# Designing a minibinder against an ECF sigma factor

The starting design is a 64-residue minibinder with two helices and three strands. Its target is an RNA polymerase sigma-70 factor of the ECF subfamily, from Actinomycetes.

Target sequence: MFGVPFTEIAPIVERSPEAARQLASRARRRLRGTTTTPDADLGTQRRVVDAFLAAARAGDFEGLLRLLDPTVILRIDPGTRPWAGPTTLTGTADVANHAATHGRRFASLCSAALVNGAVGVLAASGEGVLAVAGITVRGARIVEIDLLLDPDRLARLRIAT

Starting design: MSKEELEELLKELKELKEKKKIDAIVMPLDEPGKIYVFYREDGEEKNFEIPMPKEDAEEIIKNL

In silico complex, binder last:
């Protein structure tokens, strides 16, 4: 049967219809198939994420500390690219310090987004996506941040600005 | 998108998700009107965007 595949009606989707059929199955540690447990409504999630981004943009370390649960975990996945930074940070001080340290330049490109059904963060420029963060909110505090980043695009952003 | 196009896209995305080929589906909240689909091909991380009204994007994300 010859249907109308995306390849025939998707001129606006770069490289996508063939890619959608040939996607690699390599799962990242926090991907679908693992239990995702949003325990706050999307409105609450949005308010927490917006507050986190505002604090990061301002370098407001104390504000960041108030938004993070004491058990918070930040996981960083650079994909297959070389990455000299950390891959896991735990605890409010280390996570807040990381966010404040990188927030001044990077946070201006960040905005709230739905990421796999929960409110998270998308960092993008006119040249593409730099990073995506899944954020897990419990009790109006962040307990988990799962960051997928592109080190090559991040490096070019520093040079281009 | 038409309702028919949306249903067909959702079906294809569900099939890819079942095969564990999609890493993330992302809709910007400040400038809605598209989704990003993050996937891997031959070990390489890739993504593409699909323009669509906010309501369609929410339907896809909710049903995946």
């Amino acid at each position: 049967m010859f249907g109308v595949p995306f390849t025939e009606i998707a001129p606006i989707v770069e490289r996508s219809p063939e890619a959608a059929r040939q996607l690699a199955s390599r799962a990242r540690r926090r991907l679908r198939g693992t239990t995702t447990t949003p325990d706050a409504d999307l409105g609450t999630q949005r308010r927490v994420v917006d507050a986190f981004l505002a604090a990061a943009r301002a370098g407001d370390f104390e504000g960041l500390l108030r938004l993070l649960d004491p058990t918070v975990i930040l996981r960083i996945d650079p994909g297959t690219r070389p990455w000299a930074g950390p891959t896991t940070l735990t605890g409010t001080a280390d996570v807040a310090n990381h966010a404040a340290t990188h927030g001044r330049r990077f946070a201006s490109l960040c905005s709230a987004a739905l990421v796999n059904g929960a409110v998270g963060v998308l960092a993008a420029s006119g040249e593409g996506v730099l990073a995506v963060a899944g954020i897990t909110v419990r009790g109006a505090r962040i307990v988990e941040i799962d960051l997928l980043l592109d080190p090559d695009r991040l490096a070019r952003l520093r040079i281009a600005t | 998108m038409s309702k028919e196009e949306l249903e067909e896209l959702l079906k294809e995305l569900k099939e890819l998700k079942e095969k564990k080929k999609i890493d993330a589906i992302v809709m910007p909240l400040d400038e809605p009107g598209k989704i990003y689909v993050f996937y891997r091909e031959d070990g390489e991380e890739k993504n593409f965007e699909i323009p669509m009204p906010k309501e369609d994007a929410e339907e896809i994300i909710k049903n995946l």

The binder's first strand lies along the target's A112 to N116 stretch, held by backbone hydrogen bonds from I25, M27 and L29. Binder residues V26, P28, Y36 and F38 cover a nonpolar patch formed by the target's V115, L122, V129 and V132. Among the binder's acids, D23 and E45 form salt bridges with target R28, and D30 with target R46.

Every structure and every effect on binding described here is computed, not measured. Each design makes one swap in the binder and is compared with the best design so far.

## Design 1: M27F

Q: What does M27F, in the first strand, do?

A: The design is predicted to bind better. Like methionine, phenylalanine rests against target L114 and keeps the backbone hydrogen bond to it. The pose shifts, and binder E45 gains side-chain contact with target R28. The rigid ring may cover the leucine more effectively, though the local partner is unchanged. M27F is carried forward.

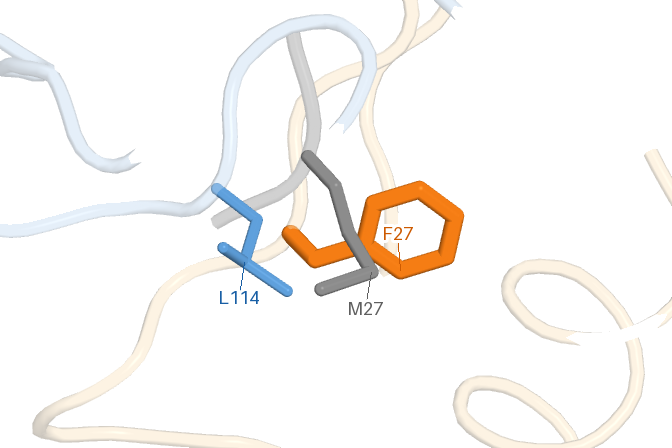
M27F beside target L114, with the old side chain gray, the new one orange and target residues blue, as in all the close-ups. Throughout, dashed lines are the polar contacts of just the one model drawn; only those that persist from model to model count as bonds in the text.

## Design 2: I61E

Q: How does I61E, in the second helix, fare?

A: Predicted binding is worse. Isoleucine lies against target L114, whereas glutamate finds no lasting partner. The pose shifts, bringing the binder's first helix against target V4 and I12, but binder D23 loses its salt bridges to target R28 and R32. A charged group probably suits the nonpolar L114 surface poorly.

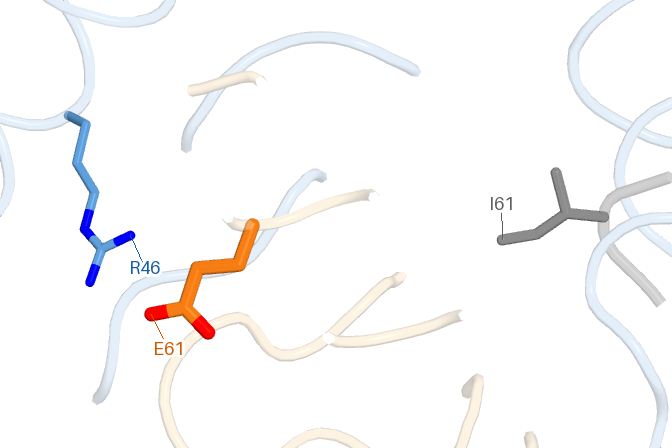
I61E with target R46, the old binder laid onto the new pose.

## Design 3: E49L

Q: What follows from E49L, in the third strand?

A: This design is predicted to bind far worse. Glutamate has no stable target contact, and leucine reaches target V13 in a shifted pose. Meanwhile binder D23 loses its bridge to target R32, and binder F38 leaves target V132. The new nonpolar contact seems to come at the expense of established ones.

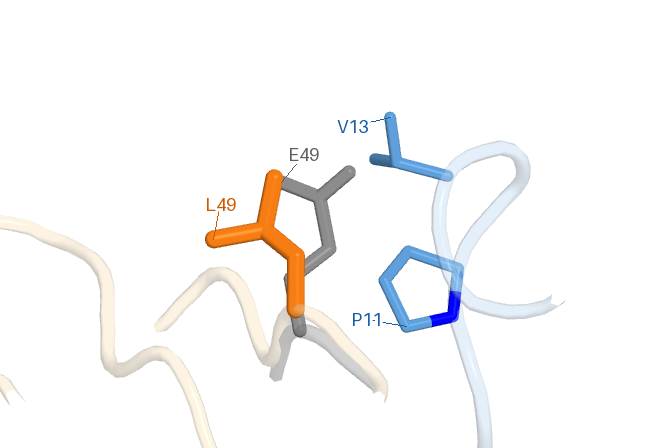
E49L with target P11 and V13, the old binder laid onto the new pose.

## Design 4: I60F

Q: What happens with I60F, in the second helix?

A: The swap is predicted to weaken binding. Isoleucine makes no regular contact with the target, while phenylalanine meets target F6 and the pose shifts. Two aromatic rings can pair well, so the contacts alone do not explain the setback.

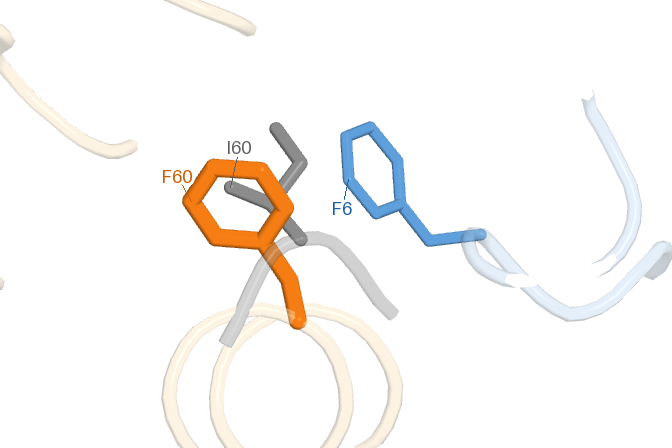
I60F with target F6, the old binder laid onto the new pose.

## Design 5: D23E

Q: What is the effect of D23E, in the first strand?

A: Binding is predicted to be worse. Aspartate forms salt bridges with target R28 and R32. Glutamate keeps only the backbone hydrogen bond to target N116, and in the shifted pose binder E45 also loses R28. The charge is the same, so the extra methylene probably puts the carboxylate out of position.

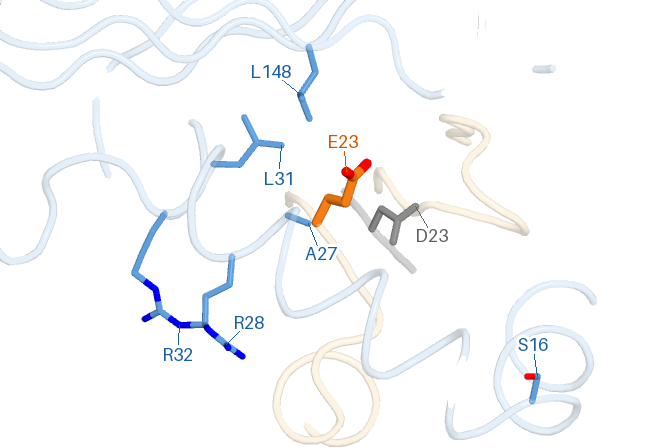
D23E with target S16, A27, R28, L31, R32 and L148.

## Design 6: K17E

Q: What comes of K17E, in the first helix?

A: The design is predicted to bind worse. Lysine has no persistent target partner at this stage. Glutamate forms salt bridges with target R26 and R30, but with the binder in a different pose. Attractive charge pairs evidently need not improve the complex as a whole.

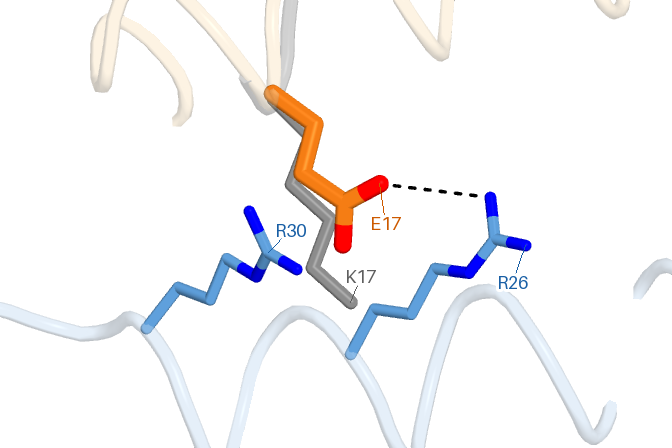
K17E with target R26 and R30, the old binder laid onto the new pose.

## Design 7: K17M

Q: How does K17M fare at the same position?

A: It is also predicted to bind worse. Neither lysine nor methionine holds a target contact, yet the pose again changes. Since both replacements remove a positive charge, lysine may help favor the existing orientation, although no direct contact shows how.

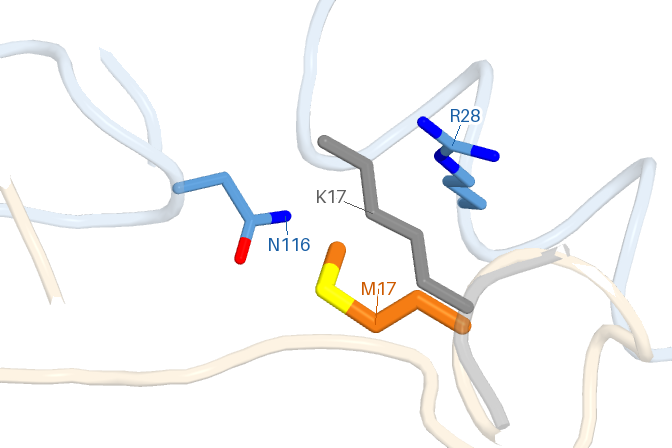
K17M with target R28 and N116, the old binder laid onto the new pose.

## Design 8: G43V

Q: What does G43V do in the loop between the second and third strands?

A: Predicted binding is far worse. Glycine only grazes target T80, and with valine the binder cannot be placed reliably. Glycine allows backbone angles that a branched residue resists, so the swap may distort this turn.

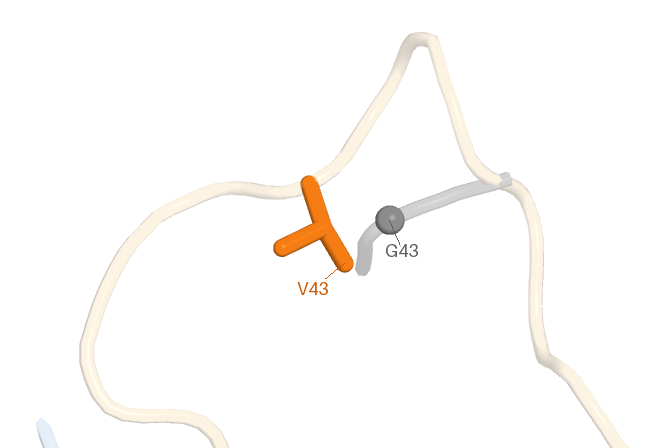
G43V, with no target residue close enough to be drawn.

## Design 9: V26I

Q: What follows from V26I, in the first strand?

A: The design is predicted to bind far worse. Valine nestles among target V115, L122 and V132, while the isoleucine variant has no dependable pose. Both are branched and nonpolar, which suggests that the site lacks room for even one more carbon.

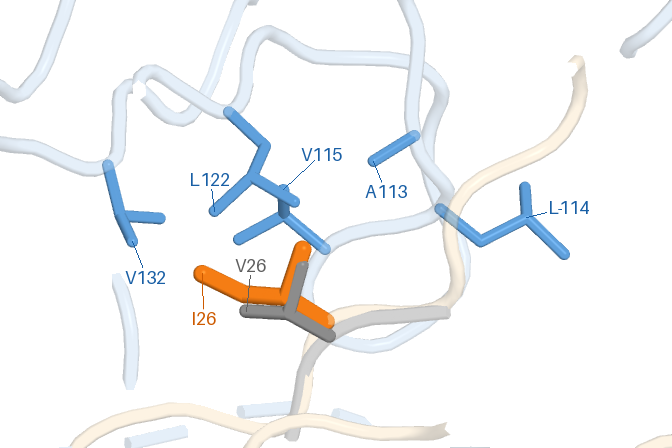
V26I with target A113, L114, V115, L122 and V132, the variant laid onto the earlier design's pose.

## Design 10: K20G

Q: What happens with K20G, in the loop after the first helix?

A: This one is predicted to bind better. Lysine and glycine each only brush target R32. Elsewhere, binder E45 loses its salt bridge to target R28, and binder I61 its contact with target L114, so the contacts do not explain the gain. Removing a positive charge near an arginine, or freeing the loop, might help. K20G joins M27F in the best design so far.

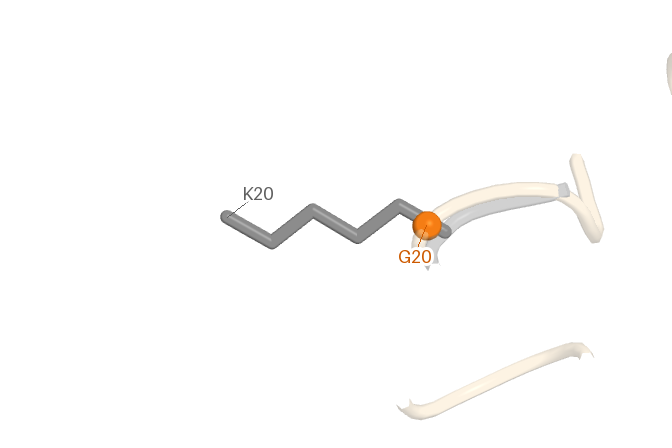
K20G, with no target residue near enough to be shown.

## Design 11: L29E

Q: How does L29E fare, just after the first strand?

A: The prediction is for far worse binding. Leucine lies against target R46, A112, A113, L114 and V119, and its backbone bonds to that of A112. With glutamate, no trustworthy pose emerges. Although an arginine is close, the site is mostly nonpolar, and burying a carboxylate there is probably costly.

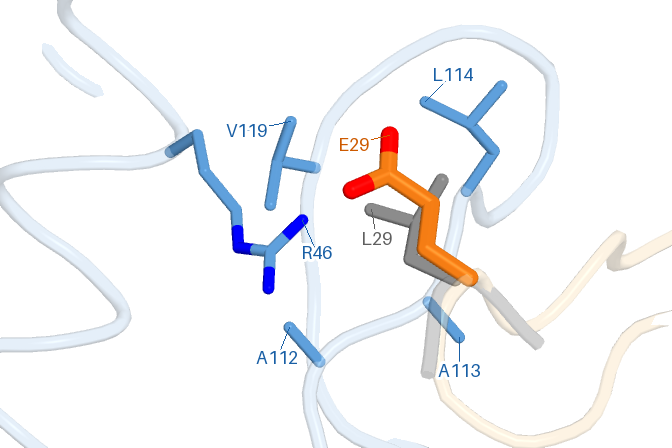
L29E with target R46, A112, A113, L114 and V119, the variant laid onto the earlier design's pose.

## Design 12: E45H

Q: What is the effect of E45H, in the third strand?

A: The design is predicted to bind better. Glutamate touches target R28 and G79 and hydrogen-bonds to T80. Histidine keeps the R28 and G79 contacts, adds target D77 and L148, and hydrogen-bonds to D77 and the backbones of D77 and G79. A ring that can donate hydrogen bonds plausibly suits this acidic spot better than another acid.

The pose shifts, bringing binder L9 and L16 against target P5 and V13, though binder D23 loses its bridge to R28. E45H is kept.

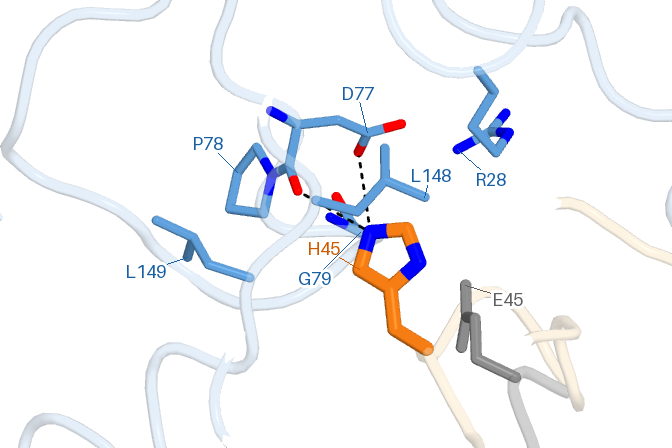
E45H with target R28, D77, P78, G79, L148 and L149, the old binder laid onto the new pose.

## Design 13: E49L

Q: What does E49L do now that K20G and E45H are present?

A: Again it is predicted to bind worse, by a smaller margin. Glutamate skims target E8, and leucine has no consistent partner. Binder K21 gains target V13, but binder L9 leaves target P5 and binder D23 leaves target L148. In both attempts, the cost seems to arise elsewhere in the interface.

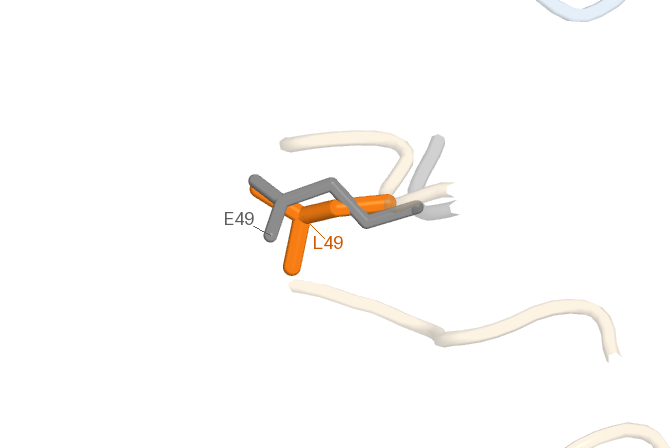
E49L, with no target residue close enough to be drawn.

## Design 14: A24F

Q: What comes of A24F, in the first strand?

A: Predicted binding worsens. Alanine lightly touches target V115 and N116, whereas phenylalanine reaches target L31, V132 and L148. The pose shifts, binder D23 loses its backbone bond to N116, and the first helix loses target P5 and V13. The ring finds nonpolar partners, but apparently displaces the binder to do so.

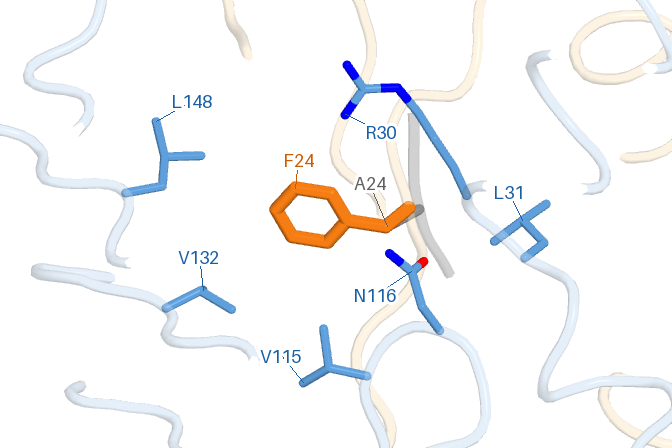
A24F with target R30, L31, V115, N116, V132 and L148, the old binder laid onto the new pose.

## Design 15: A24N

Q: How does A24N fare at that position?

A: It is predicted to bind far worse. Asparagine turns alanine's light contact into a hydrogen bond with target N116, but the pose shifts. Binder L9, D23 and F38 lose target P5, L148 and L122, respectively. Both larger residues move the binder, suggesting that this position needs a small side chain.

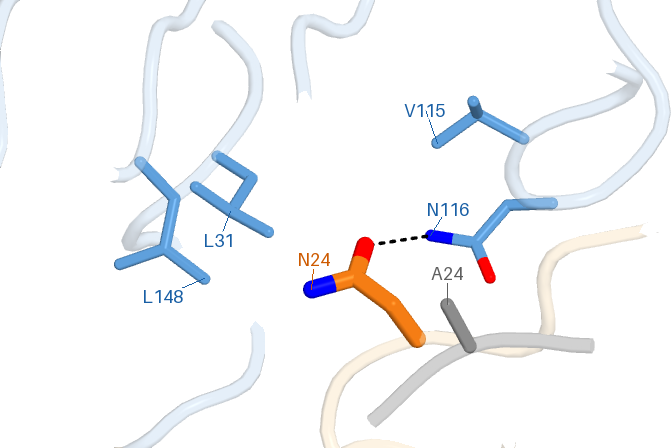
A24N with target L31, V115, N116 and L148.

## Design 16: R40I

Q: What happens with R40I, in the second strand?

A: The swap is predicted to improve binding. Arginine touches target R28 but puts its positive charge close to both R28 and R32. Isoleucine keeps the R28 contact without the charge, and its backbone hydrogen-bonds to target R15. Binder K17 also gains target R32 and N116, and binder I22 gains target I12. Relief of repulsion is the likely benefit. R40I is carried forward.

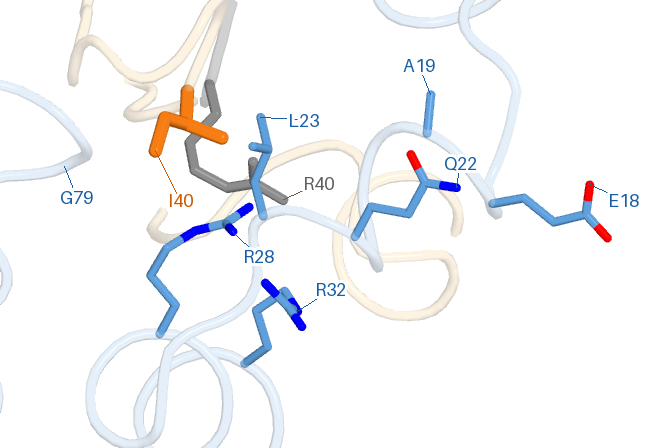
R40I with target E18, A19, Q22, L23, R28, R32 and G79.

## Design 17: L13Y

Q: What follows from L13Y, in the first helix?

A: The design is predicted to bind far worse. Leucine is only just in contact with target I9, while tyrosine presses against target I12. The pose shifts, binder L16 loses target I12 and V13, and binder K17 loses its bond to the target's R32 backbone. The bulky ring seems to unseat its helical neighbors.

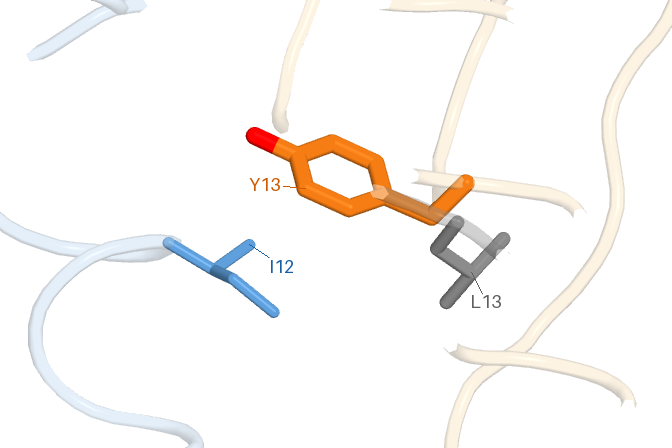
L13Y with target I12, the old binder laid onto the new pose.

## Design 18: K21G

Q: What does K21G do in the loop after the first helix?

A: Binding is predicted to be far worse. Lysine lies along target I12 and P17 and hydrogen-bonds to the backbones of target V13 and R15. Glycine has only a glancing contact with target R32, and binder K17 and I22 lose their recently gained partners. Unlike the lysine at position 20, this one appears to anchor the loop.

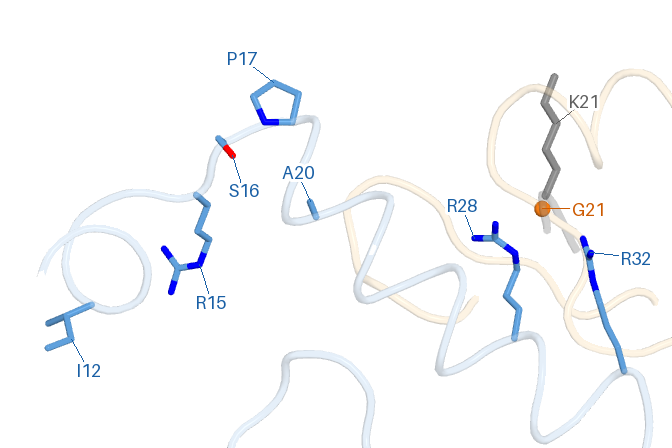
K21G with target I12, R15, S16, P17, A20, R28 and R32.

## What this target wants from a binder

The best design overall carries K20G, M27F, R40I and E45H. It is predicted to bind far better than the start, and its interface is modelled with confidence.

Final design: MSKEELEELLKELKELKEKGKIDAIVFPLDEPGKIYVFYIEDGEHKNFEIPMPKEDAEEIIKNL

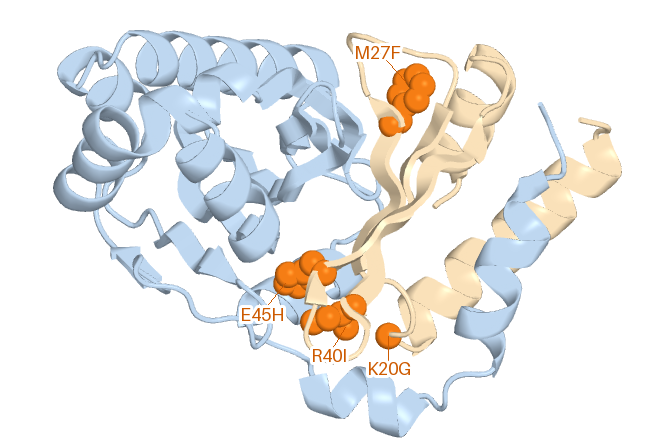
The whole final complex, with the target pale blue, the binder pale orange and side chains that differ from the start as orange spheres.

The predictions favor a binder strand paired with the target's A112 to N116 backbone and lined with closely fitting nonpolar side chains. On the binder, that means a small A24, valine at 26 and leucine at 29, with F27 and I61 against target L114. Binder P28, Y36 and F38 cover the patch around target L122.

Near target R28 and R32, the predictions favor a short acid at binder position 23, an uncharged residue at 40 and glycine at 20. Histidine at binder 45 suits the target's D77 loop, and binder D30 pairs with target R46. Lysines are favored at binder 17 and 21, where they bond to the target's backbone, as is glycine in the turn at 43.

The predictions argue against extra bulk at binder positions 13, 24, 26, 43 and 60, acids at 29 and 61, and leucine at 49. They also caution against judging a swap by its own new contact, which often comes with a shifted pose and losses elsewhere.